A helical minibinder against a TetR family regulator

The starting design was a minibinder of 63 residues, modelled with its two helices lying against a TetR family transcriptional regulator from Gordonia amarae. All structures and all effects on binding were computed rather than measured.

Target sequence: MLASATAVLAESGPSGVTIDRVLSDSGAPRGSVYHHFPGGRTEIITRAGQSAAEKAIGRYRELAADNDTAGLVDALVDRWKRNLIDHDFRRGCPILALAVDDLSAVPELDGDIADTFVTWRTIAARVLERDGVPAPRSERLATLIVTAVEGAVAMCRSTRSIVPLDDVAAELRALVETALHRPD

Starting binder sequence: SFSAEELKEFIKSGQADVKDYEKMIAAEEANGGGNPKLLKQLKKEKRITQILIKVLKIVLDMM

Predicted starting complex, target first:
Amino acid sequence: MLASATAVLAESGPSGVTIDRVLSDSGAPRGSVYHHFPGGRTEIITRAGQSAAEKAIGRYRELAADNDTAGLVDALVDRWKRNLIDHDFRRGCPILALAVDDLSAVPELDGDIADTFVTWRTIAARVLERDGVPAPRSERLATLIVTAVEGAVAMCRSTRSIVPLDDVAAELRALVETALHRPD
Amino acid sequence: SFSAEELKEFIKSGQADVKDYEKMIAAEEANGGGNPKLLKQLKKEKRITQILIKVLKIVLDMM
Repeated sequence: MLASATAVLAESGPSGVTIDRVLSDSGAPRGSVYHHFPGGRTEIITRAGQSAAEKAIGRYRELAADNDTAGLVDALVDRWKRNLIDHDFRRGCPILALAVDDLSAVPELDGDIADTFVTWRTIAARVLERDGVPAPRSERLATLIVTAVEGAVAMCRSTRSIVPLDDVAAELRALVETALHRPD
Repeated sequence: SFSAEELKEFIKSGQADVKDYEKMIAAEEANGGGNPKLLKQLKKEKRITQILIKVLKIVLDMM
């Protein structure tokens, strides 16, 4: 590796050194199982990320279709409680797990994660607006619902307890009820 | 579309690649602080592979 990088530098200068040339010259393995994807690692990352995002958005859209705001909160919380218990608290939200990482090296994945959060917020805000809470409060409350549920899931996973989701559900129900009587 | 066994193999291969990148970065830094462009590229390749491993683990956990 080091000798190959030095040789490429001597031939081409600093701008001519690439990881492909270093790996090629040294004979180092490149993870041969990835070569059947034309885009390599990045293609695998973005396809898996898009699949996770589509499922995450689809779930919110499904639960929002026939529920008022309190029903949406309850449905999200109940779905996550089942998922955590069924998998022995080993599985959190894949969107949040990716979001807390630095994804700048794979900007397409970074964008898909950001778009997922924006879409979740939009779905929740539309349910709130349908119930009679006008913008911009609908948008602020939608942010609170999304972030509180996501934070509770992470906390449930870490503490191996459903109590954080129960606490968030109770407080969000109370807050939504207040907002419906004082929408401004 | 990948089996659990295939995902585990991809994860193992990626972990080995990360270790190779770490060795290459360390060797380059020890050589007078190293070539900045090469170090930047090596760190980027390492990071992409770390993200890949994380995504594959998420997919494996969802199976």

The binder's second helix made most of the contacts. Its Leu52 packed against target Tyr34, Arg41, Ile44 and Ile45, its Glu45 formed a salt bridge with target Arg41, and its Arg47 and Lys54 paired with target Asp101. Nearer the binder's N terminus, Phe2 and Phe10 rested on target Phe37, Val33 and Tyr34. Each trial applied swaps to the baseline, meaning the best binder so far.

Trial 1 combined E45K and L52N in the second helix and ranked far lower than the start. No reliable pose emerged, so the new contacts were unknown. Placing a positive charge beside target Arg41 and giving up the leucine's packing were both plausible causes.

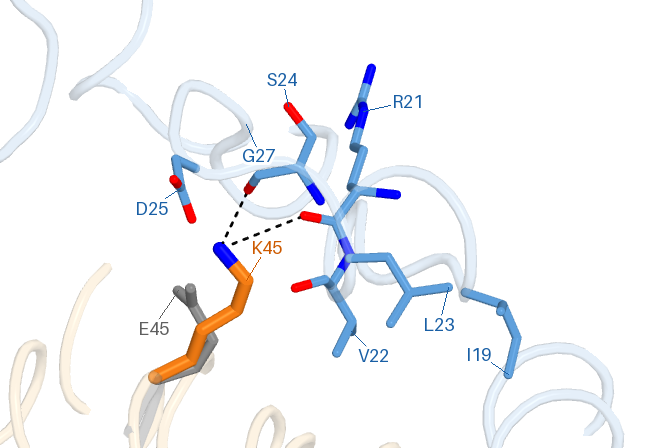
The E45K swap near target Ile19, Arg21 and Val22, with the old side chain in gray, the new one in orange and target residues in blue. Throughout, dashed lines are the polar contacts of just the one model drawn; the discussion ignores those that don't recur across predictions.

Trial 2, E28A with L52Q, was predicted to improve binding and became the baseline. In the binder's first helix, Ala28 reached target Leu2, where the glutamate had lacked a lasting partner. Binder Gln52 kept the leucine's packing against target Arg41 and Ile45 and added hydrogen bonds to Tyr34 and Arg41, as an amide can in a partly polar site. The pose shifted and binder Glu45 lost its salt bridge. Neither swap could be credited alone.

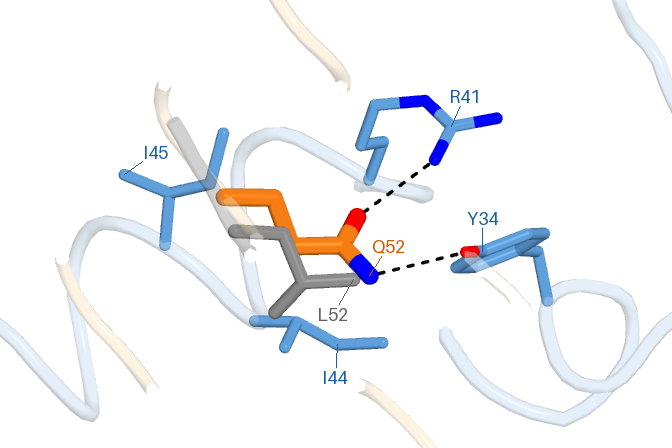
The L52Q swap among target Tyr34, Arg41, Ile44 and Ile45.

In trial 3, G14S and Q41F ranked far below the baseline. Binder Gly14 had grazed target Tyr34, while serine held no contact. Binder Gln41 had hydrogen-bonded to the backbone of target Pro14, which a phenyl ring cannot do, and Phe41 lay against target Ala5, Val8 and Leu9 instead. The binder moved and its Phe2 lost its packing, suggesting that the damage spread well beyond the swapped sites.

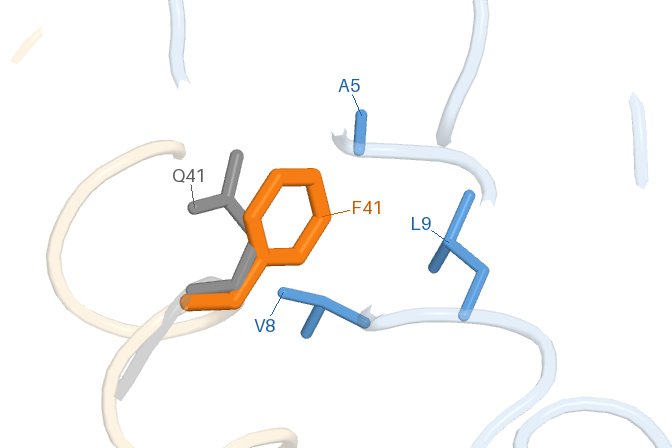
The Q41F swap beside target Ala5, Val8 and Leu9, with the old binder laid onto the new pose.

Trial 4 paired A16D with T49Y and was predicted to impair binding severely. In the first helix, binder Ala16 had leaned on target Arg30, and aspartate lost that contact despite its complementary charge. In the second, Tyr49 packed against target Ile19 and Arg41 but lacked the threonine's hydrogen bond to Arg41, probably because its hydroxyl sat too far out. Binder Arg47 also lost its salt bridge to target Asp101.

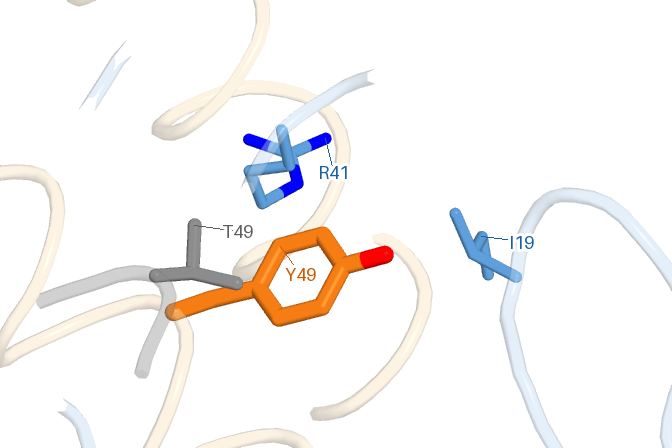
The T49Y swap with target Ile19 and Arg41.

L42I and I58F, both in the second helix, ranked lower in trial 5. Binder position 42 only skimmed the target with either residue. Phe58 kept the isoleucine's contacts with target Pro94 and Leu98 and added Ala97. Losses along the first helix, including the hydrogen bond from binder Asp17 to target Tyr34, may have outweighed the extra packing.

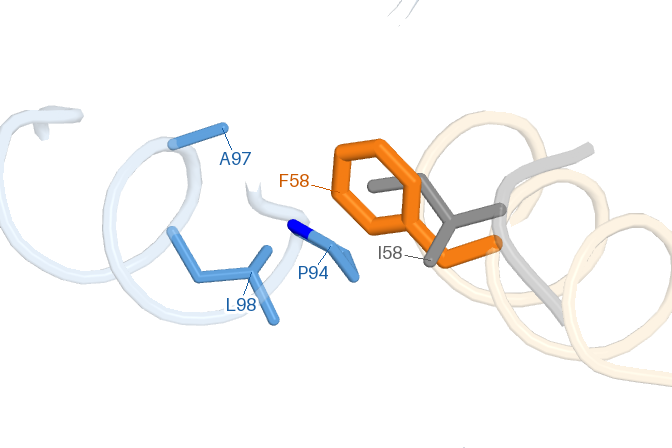
The I58F swap beside target Pro94, Ala97 and Leu98.

Trial 6 introduced S1T and V55I and ranked much lower. The binder's first residue stayed at the fringe of the interface, while Ile55 kept the valine's contact with target Ala48 and reached Leu109. Binder Asp17 lost its links to target Tyr34 and Arg41, but the local contacts did not explain so large a drop.

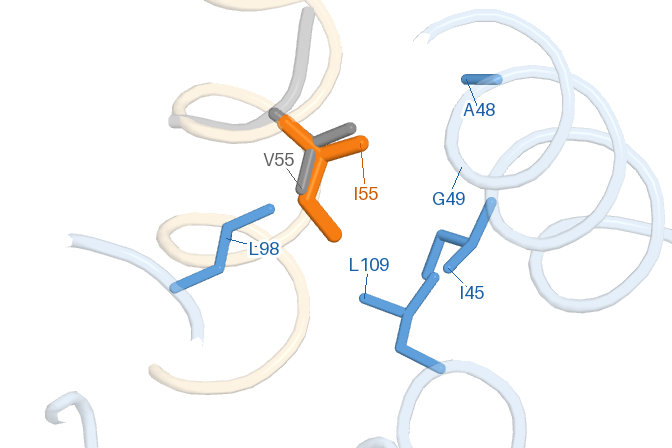
The V55I swap among target Ile45, Ala48, Leu98 and Leu109.

For trial 7, A16D with Y21I, the prediction was greatly impaired binding. Binder Asp16 again failed to engage target Arg30. Binder Ile21 still touched target Ile19 but had no hydroxyl to make the tyrosine's hydrogen bond to that residue's backbone, and the pose shifted. Two large losses cast suspicion on A16D, although it was never tested alone.

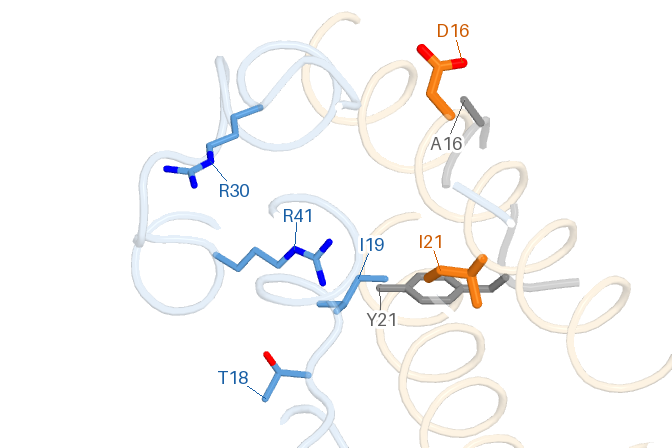
The Y21I and A16D swaps with target Thr18, Ile19, Arg30 and Arg41.

Trial 8 made two loop swaps, F2L and N31T, and ranked far lower. Binder Phe2 had covered target Phe37, Ile44 and Arg47, whereas leucine exchanged Ile44 for Ala48. Binder Thr31 lost the asparagine's faint contact with target Leu2. A broad aromatic ring may have fitted the Phe37 patch better, though the salt bridge from binder Arg47 to target Asp101 also disappeared.

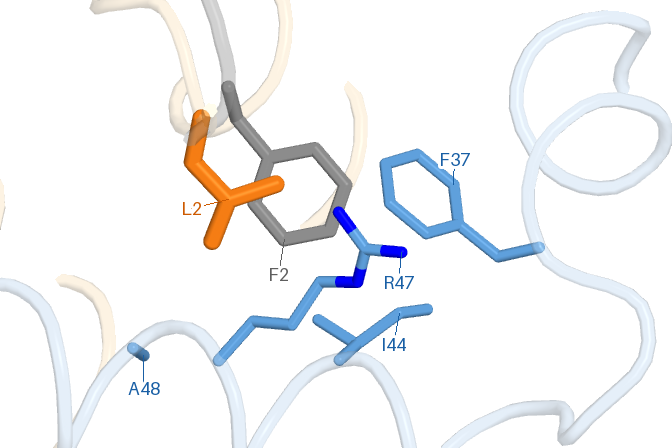
The F2L swap against target Phe37, Ile44, Arg47 and Ala48.

In trial 9, K37E and T49S ranked higher, and both were carried forward. Binder Glu37, early in the second helix, settled against target Leu9 and Pro14, where lysine had made no stable contact. Binder Ser49 preserved the threonine's hydrogen bond to target Arg41 with less bulk. That arginine regained its salt bridge with binder Glu45 while releasing its bonds to binder Asp17 and Gln52. Either the new packing or this exchange of partners could have helped.

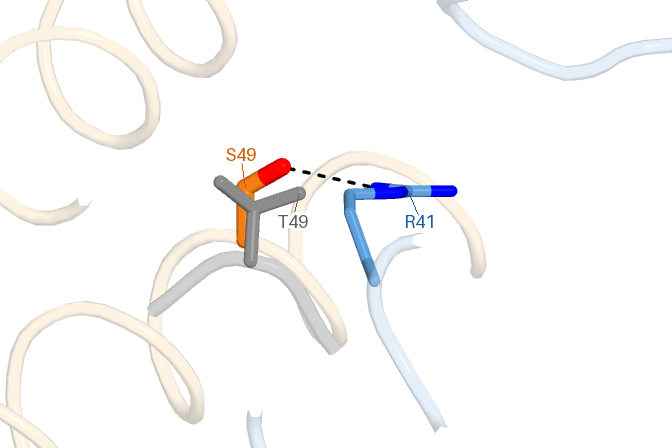
The T49S swap next to target Arg41.

Trial 10, E9K with Q41M, was predicted to impair binding. Binder Glu9 had only brushed target Val33, and lysine found no partner. Binder Met41 touched target Ile19, abandoning the glutamine's packing on Pro14 and Val17 and its hydrogen bond to the Pro14 backbone. As with phenylalanine, a nonpolar side chain seemed a poor substitute here.

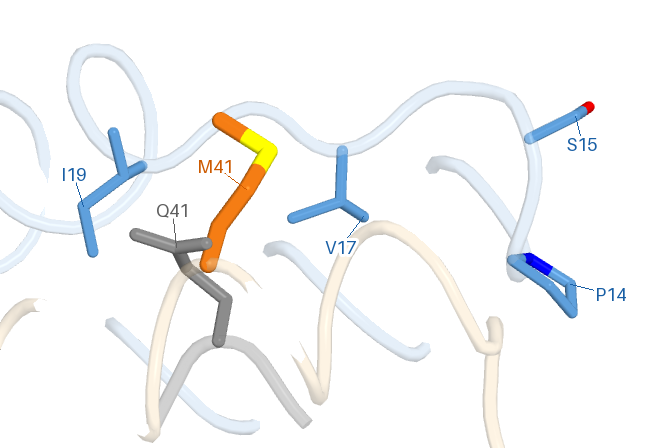
The Q41M swap near target Pro14, Ser15, Val17 and Ile19.

S13A and V59A were predicted to improve binding in trial 11, giving a new baseline. Each alanine kept its predecessor's contact, binder Ala13 with target Val33 and binder Ala59 with target Ala48. The gains came elsewhere: binder Leu56 reached target Ala48, and binder Met62 added packing on target Ala56 and a backbone hydrogen bond with Arg59. Smaller side chains may have let the end of the second helix settle closer.

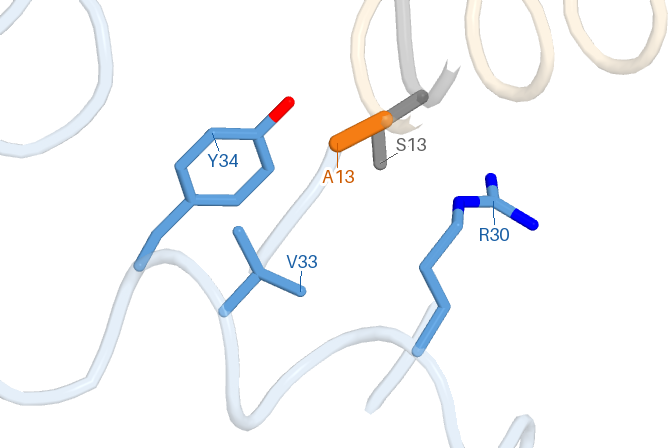
The S13A swap beside target Arg30, Val33 and Tyr34.

Trial 12 tested K54L and L56N and ranked about level with the baseline, which was retained. Binder Leu54 kept contact with target Leu98 but gave up the lysine's salt bridge to Asp101 and hydrogen bond to the Ala97 backbone. Binder Asn56 merely grazed target Ile44 and Ala48, where leucine had packed. New contacts from binder Phe2, Asp17 and Tyr21 may have offset these losses.

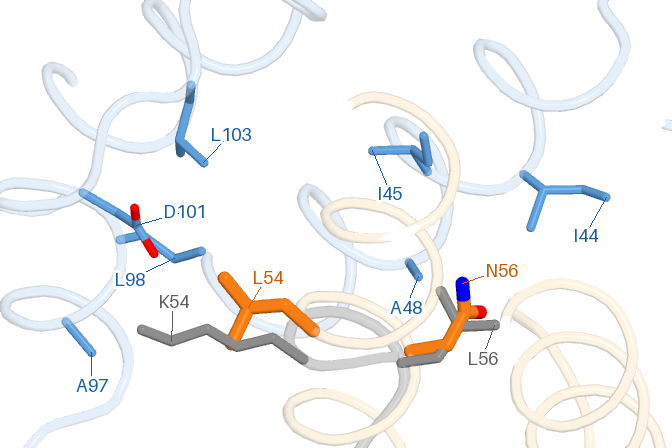
The K54L and L56N swaps with target Ile44, Ala48, Ala97, Leu98 and Asp101.

With M24I and D61T, trial 13 left predicted binding essentially unchanged, and neither swap was kept. Binder position 24 moved its contact from target Met1 to Leu2. Binder Thr61 still lay against target Arg91 without the aspartate's salt bridge, suggesting that this charge pair at the helix end contributed little.

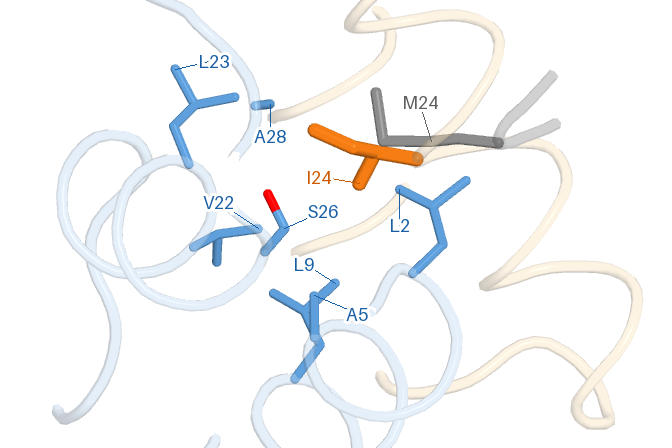
The M24I swap near target Leu2, Ala5, Leu9 and Leu23.

Trial 14 combined Q41K with the reversion Q52L and ranked about the same, so the baseline stood. Binder Lys41 left target Pro14 and Val17 for Leu23. Binder Leu52 replaced the hydrogen bond to target Tyr34 with packing on Tyr34 and Arg41. Apparently neither glutamine's hydrogen bond was indispensable, a reason not to attribute the gain in trial 2 to L52Q alone.

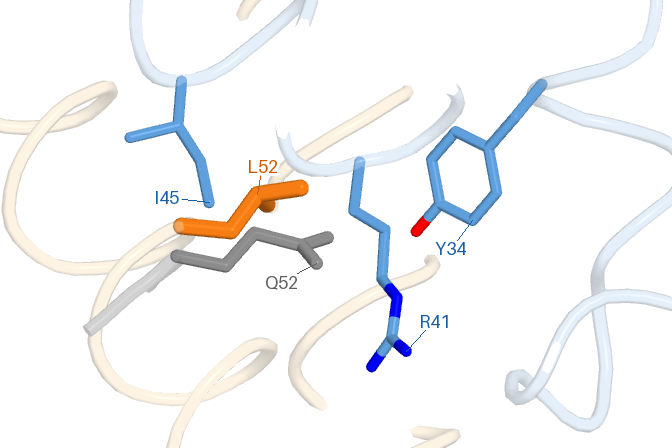
The Q52L swap among target Tyr34, Arg41 and Ile45.

N35Y and L38M made no clear difference to the ranking in trial 15 and were not adopted. In the binder's connecting loop, Tyr35 rested on target Leu9, which asparagine had scarcely reached. Binder Met38 kept the leucine's contacts with target Ala5 and Leu9 but lost Thr6. This edge of the interface appeared tolerant.

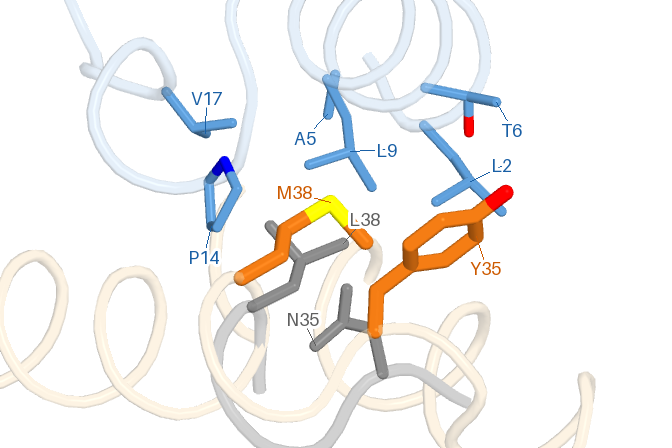
The L38M and N35Y swaps beside target Ala5, Thr6 and Leu9.

Trial 16, F2Y with M62E, ranked lower. Binder Tyr2 touched the same target residues as phenylalanine. Binder Glu62 gained a salt bridge with target Arg59 but lost the methionine's packing across Ala52, Lys55, Ala56 and Arg59. That lost packing was a plausible cause, although a cost from the tyrosine hydroxyl could not be excluded.

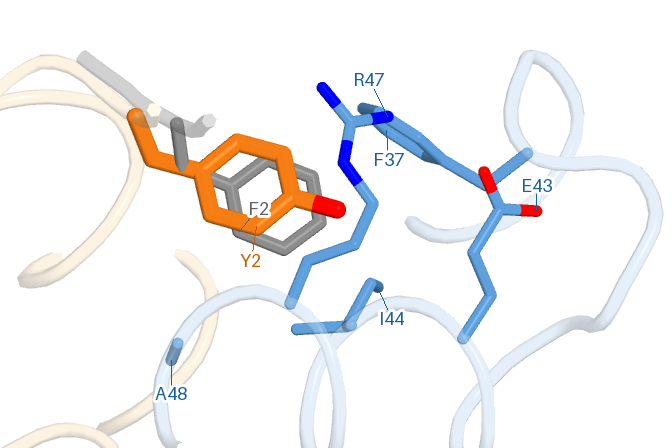
The F2Y swap against target Phe37, Ile44 and Arg47.

The best design overall came from trial 11. It carried S13A, E28A, K37E, T49S, L52Q and V59A, ranked far higher than the start, and had a confidently predicted interface.

Final binder sequence: SFSAEELKEFIKAGQADVKDYEKMIAAAEANGGGNPELLKQLKKEKRISQIQIKVLKIALDMM

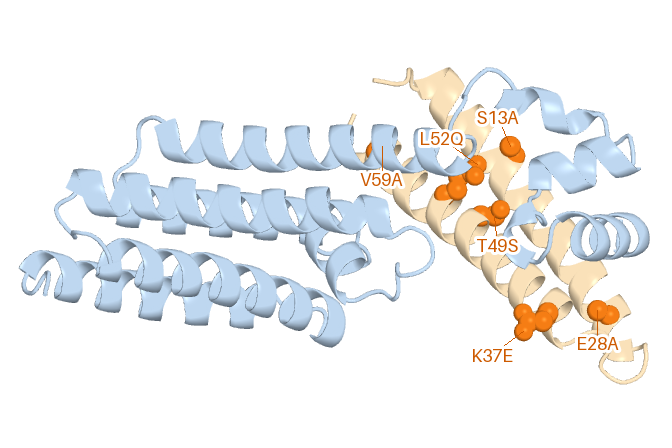
The whole final complex, with the target in pale blue, the binder in pale orange and the side chains that differ from the start as orange spheres.

Because swaps always came in pairs, the preferences of single positions remained inferences. Around target Tyr34 and Arg41, the predictions favored a polar network from the binder: acidic Asp17 and Glu45, a small hydroxyl at position 49, and glutamine at 52, where leucine was also tolerated. They favored nonpolar packing on either side, with binder Phe2 and Phe10 on target Phe37 and Ile44, Val55 on target Ile45 and Ala48, Ile58 on target Pro94 and Leu98, and Met62 along the target helix from Ala52 to Arg59. Alanine suited binder positions 13, 16 and 59. The best design also kept binder Tyr21 and Gln41 bonded to the target backbone, and binder Arg47 paired with target Asp101.

The predictions disfavored binders with lysine at 45 together with asparagine at 52, an acid at 16 or 62, a nonpolar residue at 41, an aliphatic replacement for the ring at 2 or 21, or added bulk at 14, 49, 55 or 58. Extra local packing often came with lost contacts elsewhere, so the designs they favored kept both helices seated on the target.